# Refining a helical minibinder against a FadR/GntR family regulator

The target is a FadR/GntR family transcriptional regulator from Escherichia coli, possibly just one domain of it.

Target sequence: MQSGFDISEFTEARILVECAIIPLATRRIFPAMLSKLENELRLIEENADNPQIADQHDRDFHLLLLQASGNRVLQVFSDVLIAYFEKTRESLPDNDCQYFLDTASKQREILSYIKKGDAQMASELMRVHLLEKKI

Starting binder, 75 residues: SAERIARRIREMHAELRAATGPPSEQKKADNVALLVATRAAMIVVPLHPEPLAELRRIERDLERRVAYYERALGN

In silico complex, binder last:
Amino acid sequence: MQSGFDISEFTEARILVECAIIPLATRRIFPAMLSKLENELRLIEENADNPQIADQHDRDFHLLLLQASGNRVLQVFSDVLIAYFEKTRESLPDNDCQYFLDTASKQREILSYIKKGDAQMASELMRVHLLEKKI
Amino acid sequence: SAERIARRIREMHAELRAATGPPSEQKKADNVALLVATRAAMIVVPLHPEPLAELRRIERDLERRVAYYERALGN
């Protein structure tokens, strides 16, 4: 429990929070925030062969969505998510470009539906994405 | 840091407990969100025994509060 780390239990928490914030983010997102999200996706792709850098931009994409939701209670989860990415860093696939290219591709699809105002589809794609992630 | 995360959970819990007014879907959602964040912190963050015990007390209180909102809102 406290001494153990349960990725599947944490994935359930991520799904509950990160899918729930998408309707809020979709309504509240503005052009400057969209640009930041798109920039993080580009940086994942450009650094797909450098896991430490790509992973940081994967994290930052999710933190920006939490921020875009505008909910103060959810800011607590941002700190926990940061700790999660730090804890899982040593488990990243070494020299696996495709892992990060796939991550960016799925997150681009999520963002495309947010941009269209289709929060329901964006939220479902986030749920599937988080279930399929190894870490 | 672990201490910072535990402190933020404690502070947010106190804010939610201090909120007045009738039950609402928003109040339920806020308590559920903090409950999830509190459980997630206990999974990920290495906590000394005292902060861990505090988070478990907060978890139990949030469970009671969520159950209250479920009953009050007809869930």
């Amino acid at each position: 429990m406290q001494s153990g780390f349960d990725i599947s239990e944490f994935t359930e928490a991520r799904i509950l929070v990160e899918c729930a914030i998408i309707p809020l983010a979709t309504r509240r997102i503005f052009p400057a925030m969209l640009s930041k999200l798109e920039n993080e996706l580009r940086l994942i792709e450009e650094n797909a062969d450098n896991p430490q850098i790509a992973d940081q931009h994967d994290r930052d994409f999710h933190l920006l969505l939490l921020q875009a939701s505008g909910n103060r209670v959810l800011q607590v989860f941002s700190d926990v998510l940061i700790a999660y990415f730090e804890k899982t860093r040593e488990s990243l696939p070494d020299n696996d470009c495709q892992y990060f290219l796939d991550t960016a591709s799925k997150q681009r699809e999520i963002l495309s539906y947010i941009k269209k105002g289709d929060a329901q589809m964006a939220s479902e794609l986030m749920r599937v994405h988080l279930l399929e992630k190894k870490i | 840091s672990a201490e910072r995360i535990a402190r933020r959970i404690r502070e947010m819990h106190a804010e939610l407990r201090a909120a007045t007014g009738p039950p609402s879907e928003q109040k339920k959602a806020d308590n559920v969100a903090l409950l999830v964040a509190t459980r997630a912190a206990m999974i990920v963050v290495p906590l000394h025994p005292e902060p861990l015990a505090e988070l478990r007390r907060i978890e139990r209180d949030l469970e009671r509060r969520v159950a209250y909102y479920e009953r009050a809102l007809g869930n």

The site spans two mostly helical stretches of the target, G4 to V17 and N71 to K87, both mixing hydrophobic and charged side chains. All structures and outcomes here are computed predictions, plausible but untested by experiment.

Each candidate makes one or two replacements in the template, meaning the best design so far.

## D30E

Binder D30, in helix 2, rests against target V73. With glutamate in its place, predicted affinity falls, so the template keeps aspartate.

E30 still touches V73 and carries the same charge, so the contacts don't explain the loss.

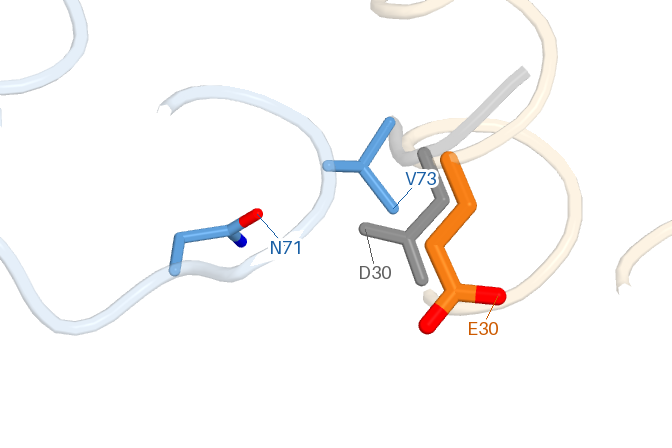
D30E beside target N71 and V73, with the old side chain gray, the new one orange and target residues blue. Dashes in these pictures mark polar contacts in a single prediction; the text follows the consensus of the predictions, so the two can differ.

## H13N and P46S

Neither binder H13, in helix 1, nor P46, in a loop, touches the target consistently. If the binder takes both replacements, the complex is expected to form more readily, and this candidate becomes the template.

Neither new residue makes a lasting contact in this model. Elsewhere, binder I5 gains target V80 and binder V44 packs against target K87, while binder V36 loses target V17. The binder may settle differently, but neither replacement can be credited alone.

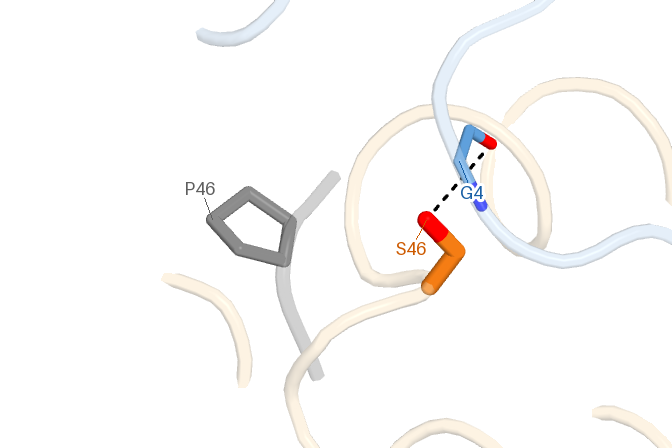
P46S near target G4, with the old binder laid onto the new pose.

## L34V

Binder L34, in helix 2, only grazes target V73 and V76. Calculations indicate that L34V strongly disfavors complex formation, so it is dropped.

V34 brushes only V73, and helix 1 loses packing: binder I5, I9 and M12 come off target V80, V76 and R72, respectively. Leucine may help hold the binder's helices in position, a job that the shorter, beta-branched valine does poorly.

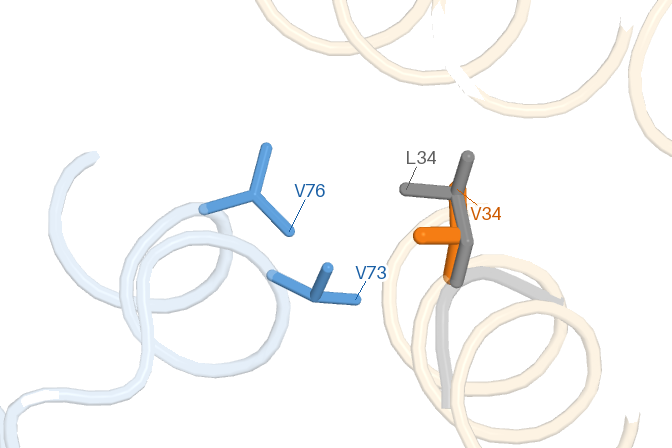
L34V with target V73 and V76.

## M12E

Binder M12, in helix 1, lies across target R72, V73 and V76. Upon M12E, the complex is predicted to form far less readily, and methionine stays.

E12 forms a salt bridge with R72 and keeps V76 but loses V73. Binder I5 and V44 also lose target V80 and F5, respectively. The ion pair probably cannot repay the cost of putting a charge over hydrophobic valines.

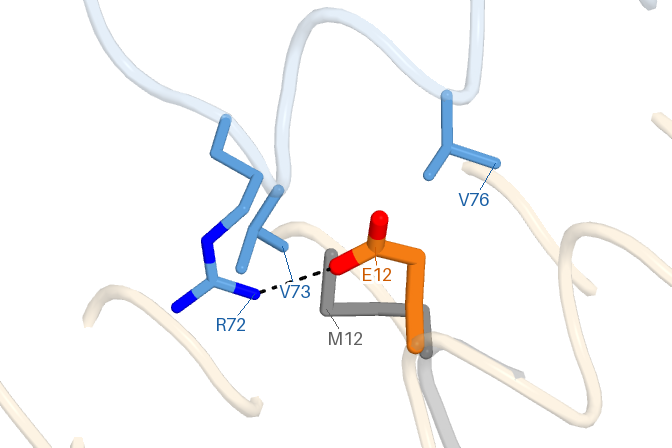
M12E with target R72, V73 and V76.

## L16V and R56Q

Binder L16, in helix 1, lightly touches target V73, while binder R56, in helix 3, has no stable target contact. Binding-wise, the double replacement is modelled as impaired and is not kept.

V16 and Q56 repeat that pattern, and binder A40 and V44 even gain target F77 and V80, respectively. The contacts offer no explanation, and either replacement could be responsible.

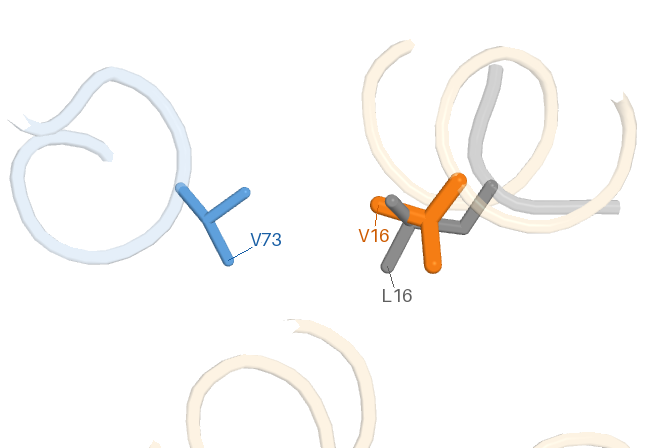
L16V beside target V73.

## M12A and V36I

Binder M12 covers target R72, V73 and V76, and binder V36, in helix 2, meets target A13 and L16. With both replaced, computed affinity falls sharply, leaving the template unchanged.

A12 barely reaches V76. I36 keeps L16 and trades A13 for target V17, and binder L34 closes onto V73. Losing methionine's broad coverage is a plausible cause, though the effect of V36I cannot be separated from it.

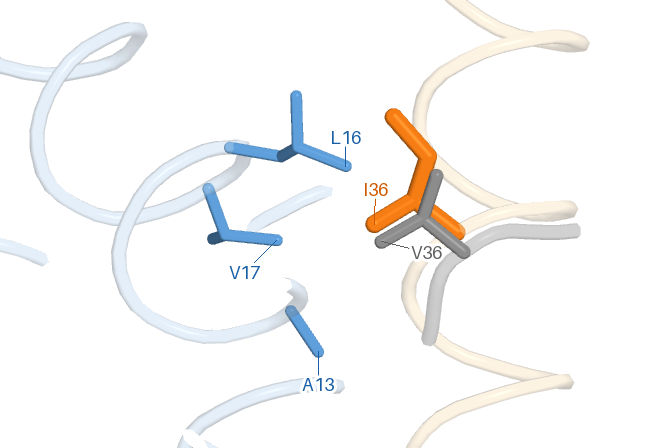
V36I with target A13, L16 and V17.

## A37I

Binder A37, in helix 2, just reaches target V76, F77 and V80. If it becomes isoleucine, the complex is predicted to form more readily. A37I joins H13N and P46S in the template.

I37 nestles against target L74, V76 and F77, probably filling hydrophobic space that alanine leaves empty. Binder R8 also gains packing against target D79, while binder I9 loosens from V76.

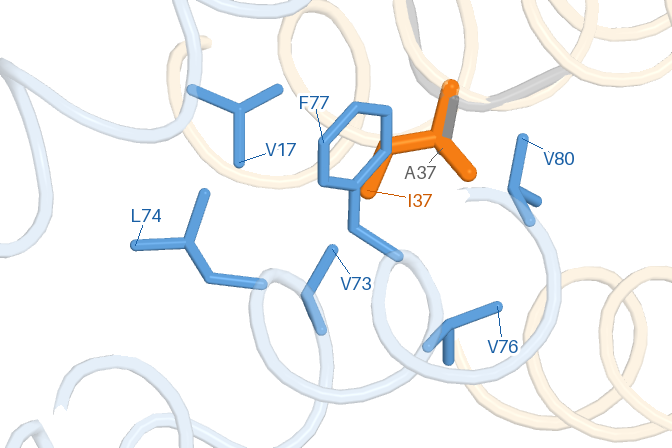
A37I among target V17, V73, L74, V76, F77 and V80.

## A40R

Binder A40, a turn further along helix 2, sits against target F10. Calculations indicate that A40R heavily disfavors the complex, so alanine stays.

R40 touches target A13 instead. Binder V36, A41 and I43 lose target A13, V80 and F10, respectively. This spot seems too tight for a long, charged side chain, which then disturbs its neighbours.

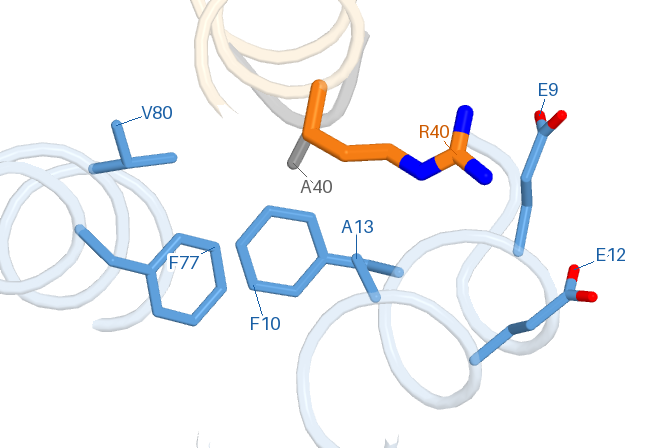
A40R with target E9, F10, E12, A13, F77 and V80.

## I9L and S46G

Binder I9, in helix 1, skims target V76, and in the current template binder S46 hydrogen-bonds to the backbone of target G4. Upon both replacements, the modelled complex forms about as readily, and the template stands.

L9 packs more fully against V76, while G46 loses the hydrogen bond. The effects may cancel, or both may be small.

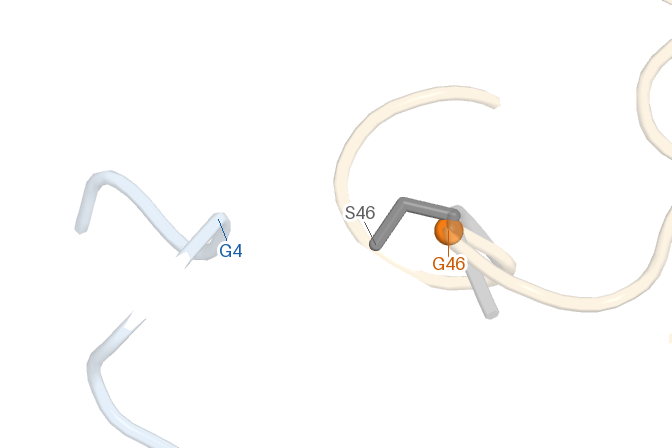
S46G beside target G4.

## I37M and S46V

Binder I37 contacts target L74, V76 and F77, and binder S46 bonds to the target's G4 backbone. In predicted binding, this candidate is impaired, so it is set aside.

M37 keeps those partners and adds target V17 and V73, while V46 has no regular contact. Flexible methionine may cost more to hold still, or valine may suit the loop poorly. Touching more residues does not guarantee a better design.

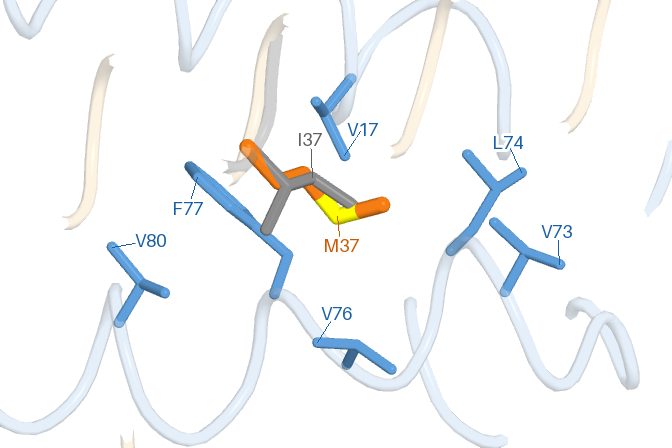
I37M among target V17, V73, L74, V76, F77 and V80.

## A40F and A41I

In helix 2, binder A40 meets target F10 and binder A41 meets target V80. With both enlarged, predicted affinity drops steeply, and neither replacement is kept.

The binder cannot be placed reliably, so there are no new contacts to trust. Crowding where the helix runs close to the target is a reasonable guess.

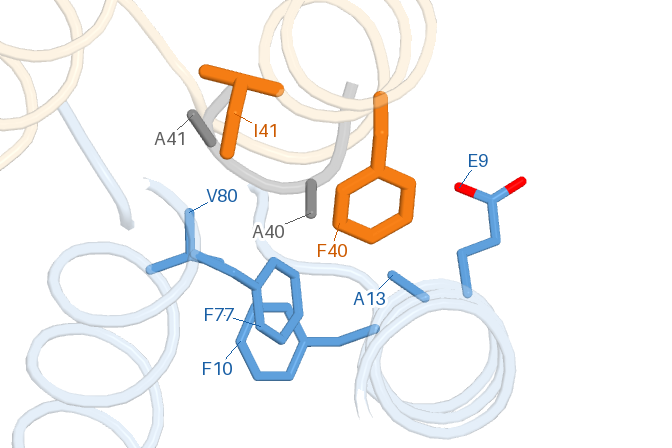
A40F and A41I with target E9, F10, A13, F77 and V80.

## A41I and I43R

Binder A41 touches target V80, and binder I43, late in helix 2, leans on target F5, E9 and F10. If both are replaced, the complex is expected to form far less readily, so the template holds.

The pose shifts. I41 still meets V80, but R43 abandons isoleucine's partners for a salt bridge with target E12. Binder A33 gains target V73, while binder M12, V36 and A40 lose target R72, A13 and F10, respectively. Extra bulk at 41, lost hydrophobic packing at 43, or both could be displacing the binder.

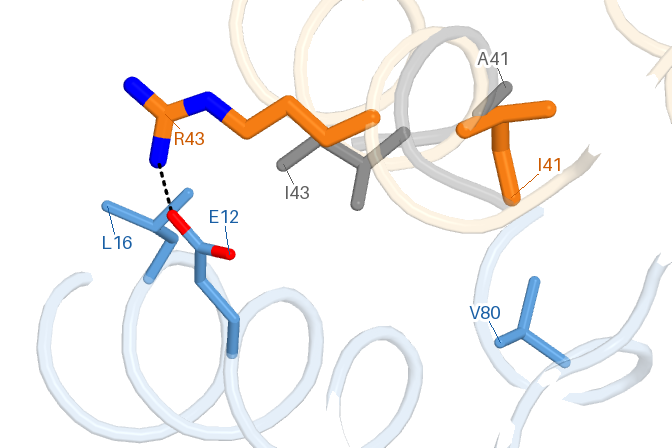
I43R and A41I with target E12, L16 and V80, the old binder laid onto the new pose.

## M12R and L34V

Binder M12 spans target R72, V73 and V76, and binder L34 brushes the same valines. Calculations indicate that this pair of replacements greatly disfavors binding, and it is discarded.

R12 keeps V76 but brings a positive charge near R72, and V34 only grazes V73. Binder R8 and D30 lose packing against target D79 and V73, respectively. Repulsion may contribute, but L34V is already very costly alone in an earlier template.

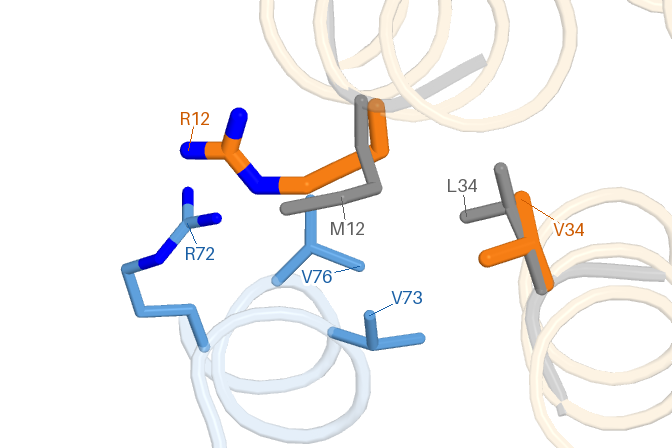
M12R and L34V with target R72, V73 and V76.

## A40Y

Binder A40 presents just a methyl group to target F10. Upon A40Y, the complex is computed to form much less readily, and alanine is retained.

Y40 lies against target E9, A13 and L16 instead. Binder V36 loses both A13 and L16, and binder I37 loses target V76. Since candidates with arginine, phenylalanine and tyrosine here all fare badly, size is the likely common problem.

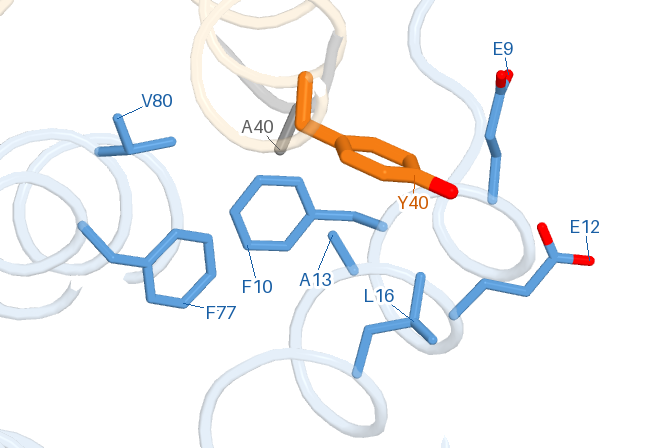
A40Y with target residues including E9, F10, A13 and L16.

## R8D

Binder R8, in helix 1, touches target V76 and forms a salt bridge with target D79. Binding-wise, R8D is predicted to be essentially unchanged, and the template keeps arginine.

D8 loses those contacts and sits near the like-charged D79, so the contacts don't account for this tolerance. Perhaps water screens the charges, making the original bridge worth little.

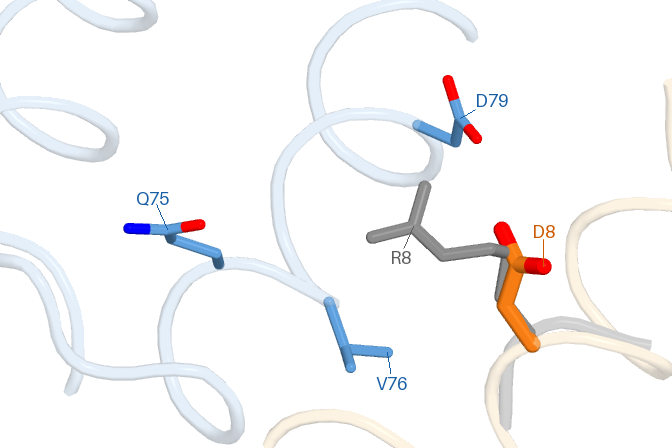
R8D with target Q75, V76 and D79.

## V36W and I43K

Binder V36 rests on target A13 and L16, and binder I43 on target F5, E9 and F10. With these replacements, modelled affinity falls, and neither is carried forward.

W36 keeps only L16. K43 forms a salt bridge with E9 but leaves both phenylalanines, and binder I37 trades target L74 for V17. Lost hydrophobic packing probably outweighs the new ion pair, though each replacement's share is unknown.

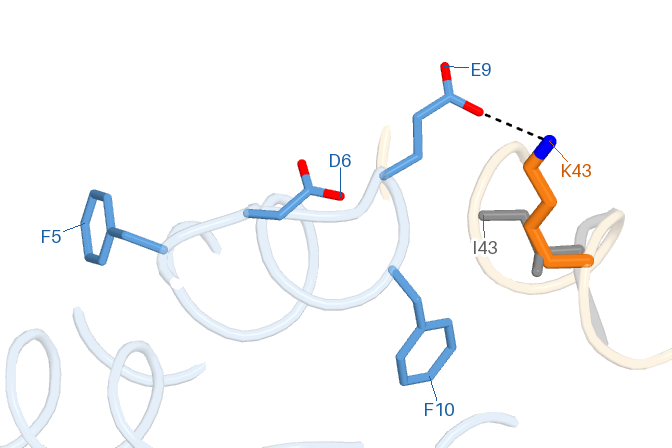
I43K with target F5, D6, E9 and F10.

## The final design and what this target wants

The best design carries H13N, A37I and P46S, and is predicted to bind far better than the start.

Final sequence: SAERIARRIREMNAELRAATGPPSEQKKADNVALLVITRAAMIVVSLHPEPLAELRRIERDLERRVAYYERALGN

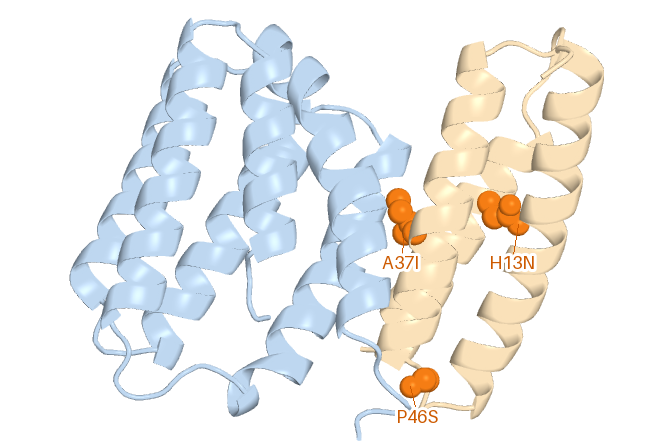
The final complex, with the target pale blue, the binder pale orange and side chains that differ from the start as orange spheres.

The predictions favor a hydrophobic binder face whose side chains match the room available. Binder M12 covers target R72, V73 and V76, and isoleucine at binder position 37 fills in against target L74, V76 and F77. Binder I43 and V44 cover target F5 and F10, with V44 also reaching A83, Y84 and K87. Binder V36 supplies compact packing against target A13 and L16.

They also favor keeping binder position 40 small, and possibly 41, which is never changed alone. Binder L34 and D30 are worth preserving despite their modest contacts, while N13 and S46 are supported only as a pair.

Binder R4 and R8 pair with target D79, and binder E15 with target R72, although the R8 bridge appears dispensable. The main things the predictions warn against are bulk at binder position 40, valine at 34, and trading hydrophobic coverage at 12 or 43 for a charge, even one that makes a salt bridge.